Engineer: The surface our nanobody covers is mostly helical, with exposed phenylalanines and a histidine flanked by charged side chains. It belongs to a RelE/ParE family toxin from a Micrococcales type II toxin-antitoxin system.

Target: MTSEHAEHPEAGAELFAAAERLEEAQPGLGHALFAAVREAISAIERYPDAWPPLTGWEREPVVRAKGTTRFPFRVIYVVNEGVPVILAYAHERQRPGYWRRRYDGILGR

Starting nanobody: QVQLVESGGGLVQSGDSLRLSCTASGRMSDLVLVGWYRQAPGKRRELVADIFGNSFERYADSVKGRFTISRDNTKDTVYLQMNSLKPEDTAVYYCNAISYEGLKEYWGKGTQVTVSS

Computed backbone of the complex, before any changes:
């Protein structure tokens, strides 16, 4: 019964900033984003190897992405020693690989 | 790792006021979303009120104008001031929080509020 994950601090900060902007624009939208992200994280925890590797970013350990329902965000993660480590909550308009330093930092590179 | 402990529930008469408190074992400032849900017998748990960050409050339609949520980060406590209580407000009231780190969700064990006619 160990549903667990880790998260890079910059990923958490960017998610909160996005949720706050949505909530400011319309009450309830930030809550909905959190719910969608929690569902994606739950899916990742349950099936950490089930989600597609990022196209064009084929490195070891593999970086994978899980989309969120209703929102243009993907949860970008790597499995490290059996534990999913979230690198980013990437909006579709973010530059590909902007989280690269997080990947290198998690792996001690 | 965060424990939420509710207090302030009880038996009151219709029209009375109660103030619920929820104290966090960690720092309240580490919580991005704090609020109150309630569950009456045979019903689903429903949102009563919450605060997103330090600024954005929302309320269920059934309690707007009667209930007020607030948070005091210096006391690590969130409050629900309940005025003009009605028998329909009878429920177990649960404190709920979501942490900034990891979006971890925490629930208190609940406090009973009973409003008699």
């Amino acid at each position: 019964m160990t549903s667990e994950h880790a998260e890079h601090p910059e990923a958490g900060a960017e998610l909160f900033a996005a949720a706050e902007r949505l909530e400011e624009a319309q009450p309830g939208l930030g809550h909905a984003l959190f719910a969608a992200v929690r569902e994606a994280i739950s899916a990742i925890e349950r099936y950490p190897d089930a989600w597609p590797p990022l196209t064009g970013w084929e490195r070891e350990p593999v970086v994978r992405a899980k989309g969120t329902t209703r929102f243009p965000f993907r949860v970008i993660y790597v499995v490290n020693e059996g534990v999913p480590v979230i690198l980013a909550y990437a909006h579709e308009r973010q530059r590909p690989g902007y989280w690269r330093r997080r990947y290198d930092g998690i792996l001690g590179r | 790792q965060v424990q939420l402990v509710e207090s302030g529930g009880g038996l009151v008469q219709s029209g009375d006021s109660l103030r619920l408190s929820c104290t966090a074992s960690g720092r309240m400032s580490d919580l991005v979303l704090v609020g109150w849900y309630r569950q009456a017998p045979g019903k689903r748990r429903e949102l009563v009120a919450d605060i997103f960050g330090n600024s954005f409050e929302r309320y269920a339609d059934s309690v707007k104008g009667r209930f007020t949520i607030s948070r005091d980060n210096t006391k690590d406590t969130v409050y629900l001031q309940m005025n003009s209580l009605k028998p329909e407000d009878t429920a177990v009231y649960y404190c709920n929080a979501i942490s900034y780190e990891g979006l971890k969700e925490y629930w208190g064990k609940g406090t009973q509020v009973t409003v008699s006619s």

Analyst: All structures and binding outcomes here come from computation, not measurement. Numbering is sequential along each chain, without an antibody scheme. Initially, the binder's CDR1 and CDR2 gather around target H31 and F34, while CDR3 reaches target F16 and R38.

Engineer: What about D50S/Y100R? Binder D50 in CDR2 hydrogen-bonds to target H31, and Y100 in CDR3 rests on target F16.

Analyst: The pair is predicted to be tolerated, with no gain. S50 only grazes H31, R100 finds no stable partner, and binder R58 loses H31 too. Those contacts seem dispensable here, and the parent sequence stays.

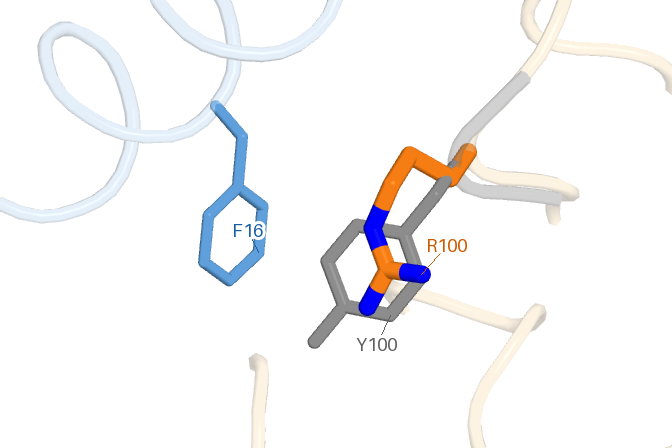
Y100R near target F16, with the old side chain gray, the new one orange and target residues blue. Each close-up shows one of several predicted models, with close polar atoms joined by dashes; the text follows the consensus of the predictions, so the two can differ.

Engineer: And F56S? This CDR2 ring lies against target E23 and E24.

Analyst: The calculation disfavors it and gives no reliable pose. Serine is probably too small to cover the glutamates' nonpolar stems.

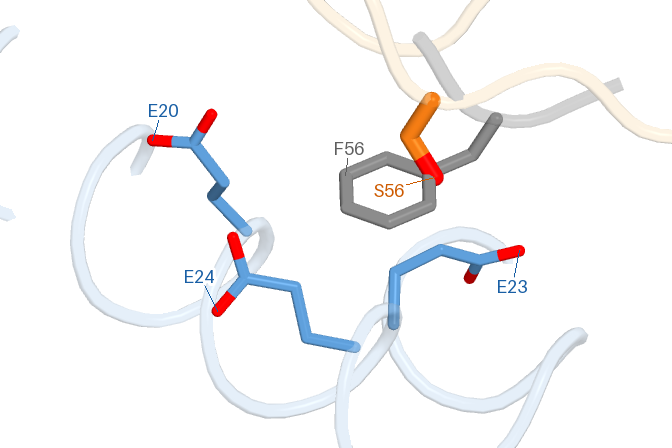
F56S with target E20, E23 and E24.

Engineer: Consider L33V/K104Y. Binder L33 in CDR1 touches target H31, and K104 in CDR3 brushes target H5.

Analyst: This candidate is far superior by the score and becomes the parent sequence. V33 contacts both H31 and F34, while Y104 lies against target R38 and hydrogen-bonds to target E45. Binder G102 gains a backbone hydrogen bond to R38, although binder E105 loses its salt bridge there. Tyrosine plausibly suits an arginine neighbor better than positively charged lysine does, but either mutation could contribute.

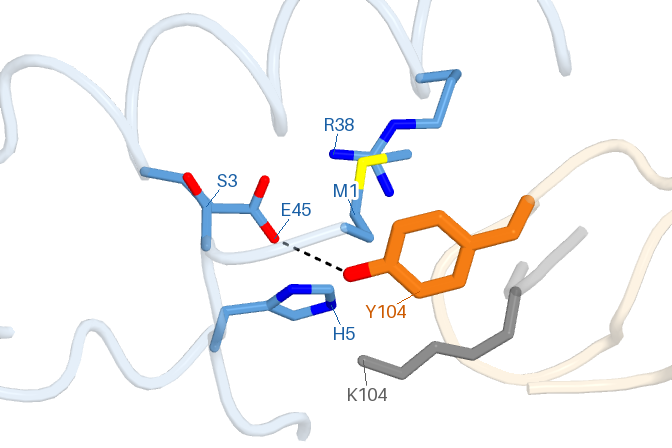
K104Y with target H5, R38 and E45.

Engineer: What happens with V32Y/F56L? Binder V32 in CDR1 touches target F34, and F56 now spans target E20, E23 and E24.

Analyst: They are predicted to be harmless but no improvement, so neither is kept. Y32 adds target F16, while L56 gives up E20. Small gains and losses may cancel.

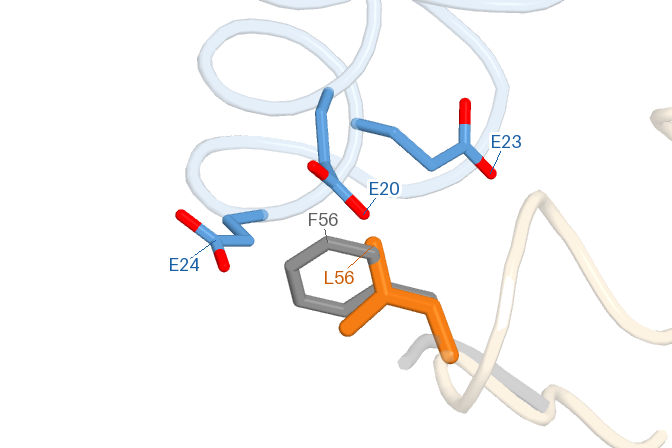
F56L with target E20, E23 and E24.

Engineer: How about F56Y/E57P? Binder F56 covers those glutamates, while its neighbor E57 has no lasting target contact.

Analyst: The calculation favors this pair, and both carry forward. Y56 covers the same glutamates, P57 stays off the target, and binder D50 loses its hydrogen bond to target H31. The contacts don't explain the gain. Proline might stiffen the backbone, or removing a negative charge might help near an acidic patch.

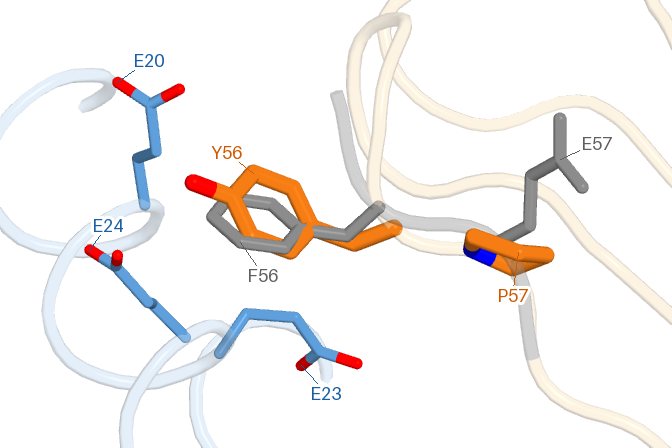
F56Y/E57P with target E20, E23 and E24.

Engineer: Take F52L/R58Q, both in CDR2. Binder F52 sits among target A19, E20, E23, G30, H31 and F34, and R58 hydrogen-bonds to H31.

Analyst: That combination is predicted to be harmful. L52 reaches target F16 but leaves A19, E20 and E23, and Q58 touches H31 without a hydrogen bond. Binder V33 also loses H31 and F34. Looser central packing may outweigh the hydrogen bonds that binder D50 and Y56 gain.

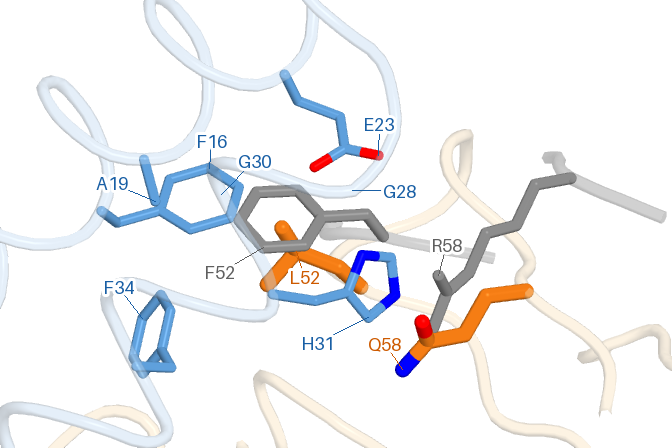
F52L/R58Q with target F16, A19, E23, H31 and F34.

Engineer: What of S55R/R58Q? Binder S55 in CDR2 has no regular partner, while R58 holds target H31.

Analyst: It is far inferior by the score. With no trustworthy pose, I can't say which mutation is responsible.

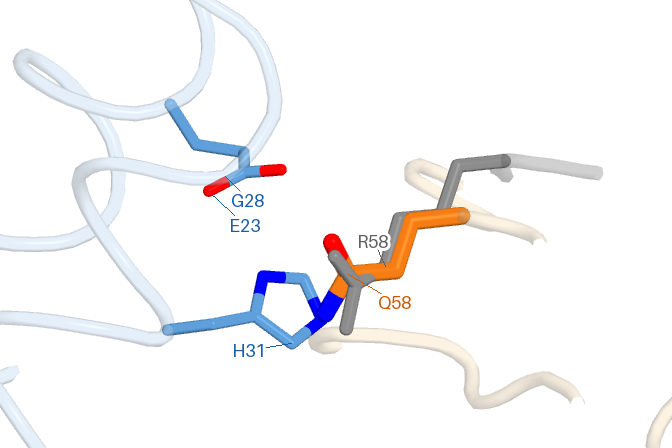
R58Q with target E23, G28 and H31.

Engineer: And D50S/R58Q? Binder D50 now only skims target H31, beside the hydrogen bond from R58.

Analyst: The calculation strongly disfavors it, even though S50 and Q58 both hydrogen-bond to H31. Binder V33 loses H31, and G102 loses its bond to target R38. Added hydrogen bonds apparently don't guarantee a better fit.

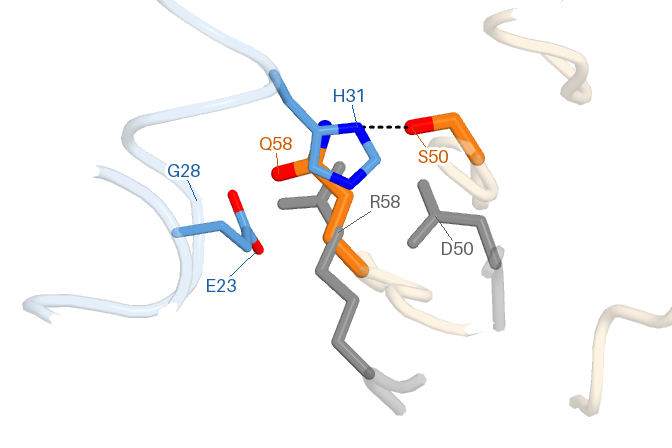
D50S/R58Q with target E23, G28 and H31.

Engineer: Suppose we combine D50S/F52L/R58Q. All three original binder residues touch target H31, with F52 also reaching target A19 through F34.

Analyst: Together they are predicted to be tolerated, level with the parent sequence, which stays. S50 and Q58 again bond to H31, and L52 keeps A19, E23 and F34 while adding target F16. The same V33 and G102 contacts vanish as before, so those losses alone can't explain the previous result. Leucine may fit these altered neighbors better than phenylalanine.

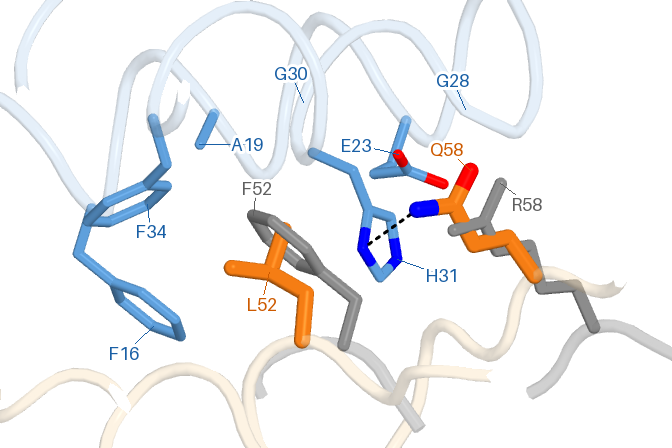
F52L/R58Q with target F16, A19, E23, H31 and F34.

Engineer: Then what does F52L do alone, replacing the binder ring between target A19 and F34?

Analyst: It is predicted to be harmless, without an advantage, and isn't adopted. L52 retains the contacts except A19, suggesting that this position doesn't require a ring.

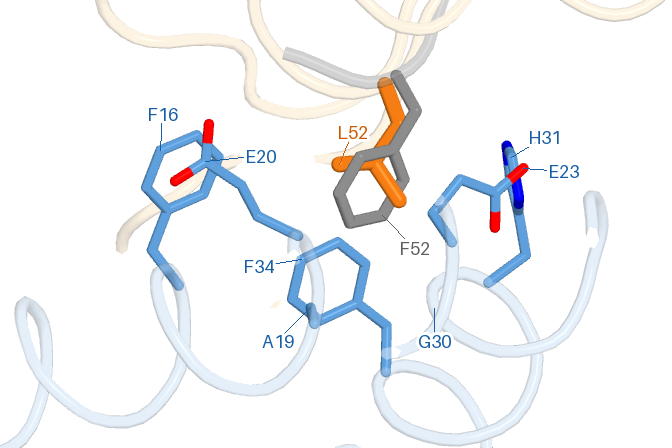
F52L with target A19, E20, E23, H31 and F34.

Engineer: Now V33I/D50S/F52L. Binder V33 touches target H31 and F34, D50 grazes H31, and F52 fills the space beside them.

Analyst: This set is predicted to be advantageous and gives the new parent sequence. The binder shifts: I33 keeps H31 and F34, S50 hydrogen-bonds to target E23, and L52 covers target F16, A19, E20, E23 and F34. Binder R58 and framework L47 reach target P27, while Y56 leaves the glutamates. Serine can approach E23 without aspartate's repulsion, which may help, but no mutation can take sole credit.

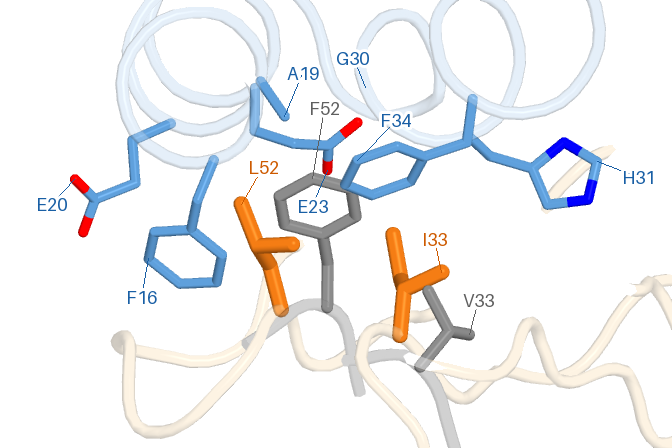
V33I/F52L with target F16, A19, E20, E23, H31 and F34.

Engineer: What about Y104L? The binder's tyrosine lies along target R38.

Analyst: It is inferior by the score. The pose moves, L104 merely brushes target S3 and H5, and binder I33 loses target H31. A flat, polarizable ring probably suits arginine better than a branched hydrocarbon does.

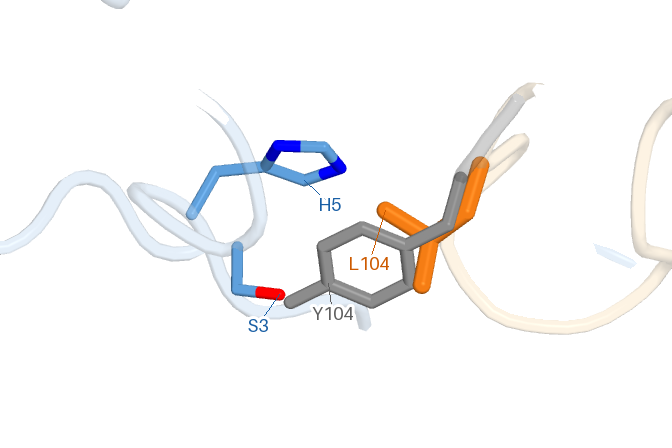
Y104L with target S3 and H5.

Engineer: And N96R/Y104K? Binder N96 in CDR3 hydrogen-bonds to target H31, and Y104 rests on target R38.

Analyst: These are predicted to be severely damaging. The binder moves, K104 has no consistent contact, and R96 puts a positive charge near R38. Repulsion and the missing ring could both contribute.

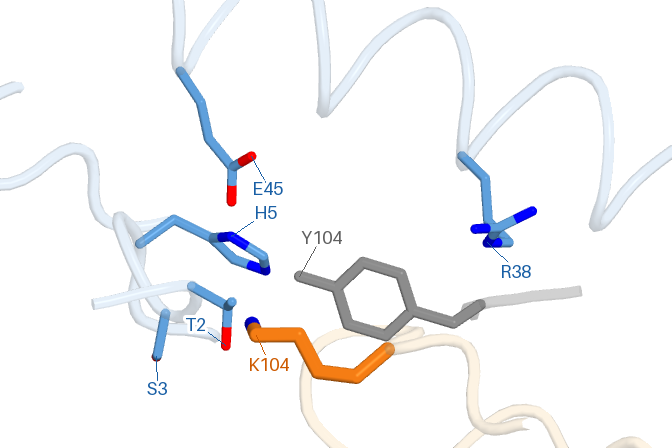
Y104K with target H5, R38 and E45.

Engineer: How does L103Y fare? This CDR3 leucine contacts target F34, V37 and R38.

Analyst: It is predicted to be helpful and joins the parent sequence. Y103 keeps F34 and V37, extends to target L15 and I41, and hydrogen-bonds to target E7. Binder Y104 also gains a hydrogen bond to R38. The larger ring seems to fill a hydrophobic patch while its hydroxyl meets the polar rim.

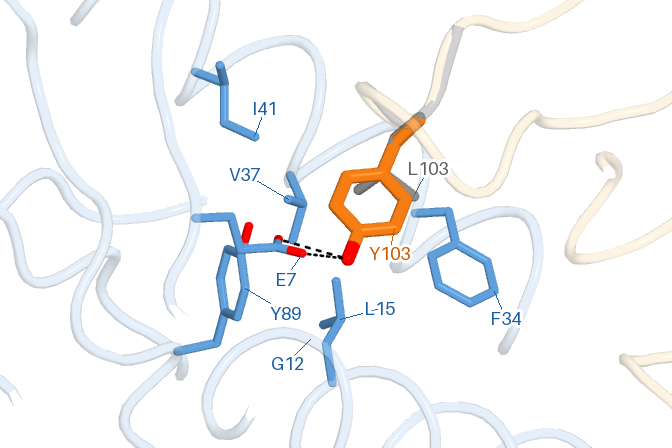
L103Y with target E7, L15, F34, V37 and I41.

Engineer: Consider S55L/I98R/E105R. Binder S55 now hydrogen-bonds to target E20. In CDR3, I98 touches target H31 and F34, and E105 hydrogen-bonds to H31.

Analyst: The calculation heavily disfavors this candidate, and no dependable pose emerges. Leucine can't supply serine's side-chain hydrogen bond, and arginines may sit badly around H31 and F34, but the causes can't be separated.

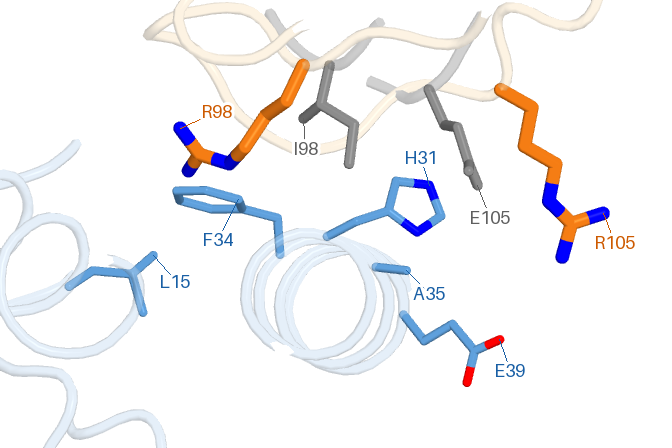
I98R/E105R with target H31, F34 and A35.

Engineer: What about L52M/Y100R/Y103L? Binder L52 covers target F16, A19, E20 and F34, Y100 touches F16, and Y103 spans the patch from target E7 to I41.

Analyst: The result is far inferior by the score. In a shifted pose, M52 leaves F16, R100 hardly reaches it, and L103 loses E7, L15 and I41. Undoing the favorable tyrosine at 103 likely costs something. Uncovering F16 may add to that, although Y100R was tolerated in an earlier pairing.

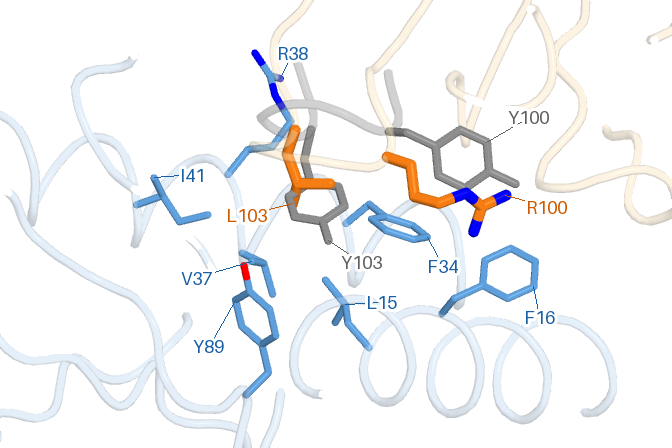
Y100R/Y103L with target L15, F16, F34, V37 and I41.

Engineer: And L52S/Y104L? Binder L52 sits between target F16 and F34, while Y104 lies on and hydrogen-bonds to target R38.

Analyst: The pair is predicted to be very harmful and yields no credible pose. Y104L was already unfavorable alone, and serine probably leaves a gap in the hydrophobic center.

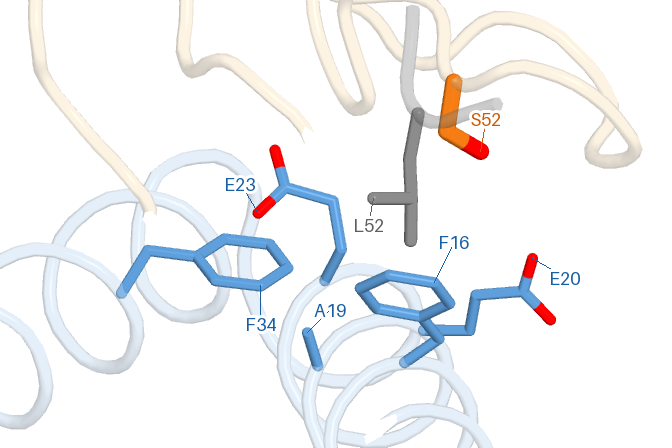
L52S with target F16, A19, E20 and F34.

Engineer: Which design comes out best overall?

Analyst: The one carrying L33I/D50S/F52L/F56Y/E57P/L103Y/K104Y relative to the start. It is far superior to the starting nanobody by the score, and its interface is predicted with confidence.

Final nanobody: QVQLVESGGGLVQSGDSLRLSCTASGRMSDLVIVGWYRQAPGKRRELVASILGNSYPRYADSVKGRFTISRDNTKDTVYLQMNSLKPEDTAVYYCNAISYEGYYEYWGKGTQVTVSS

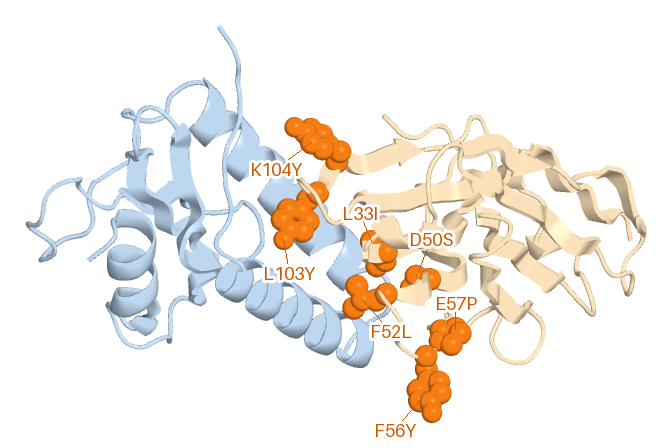
The final complex, with the target pale blue, the binder pale orange and side chains that differ from the start as orange spheres.

Engineer: So what does this target want from a binder?

Analyst: The predictions favor hydrophobic cover over target F16 and F34, supplied by binder V32, I33, L52, I98 and Y100, with leucine or phenylalanine acceptable at 52. They favor tyrosine at binder 103, bridging the L15, V37 and I41 patch to E7, and at 104, against R38. Those two positions have the clearest support from single mutations.

Around that center, the model places small polar binder residues S50 and S55 against target E23 and E20, and binder Y37, N96 and E105 in hydrogen bonds with target H31. The calculations argue against leucine at 104, and against serine at 56 while that position covers the glutamates. More tentatively, since these came in combinations, they discourage serine at 52, new positive charges near target R38, and R58Q, which is tolerated only alongside D50S/F52L.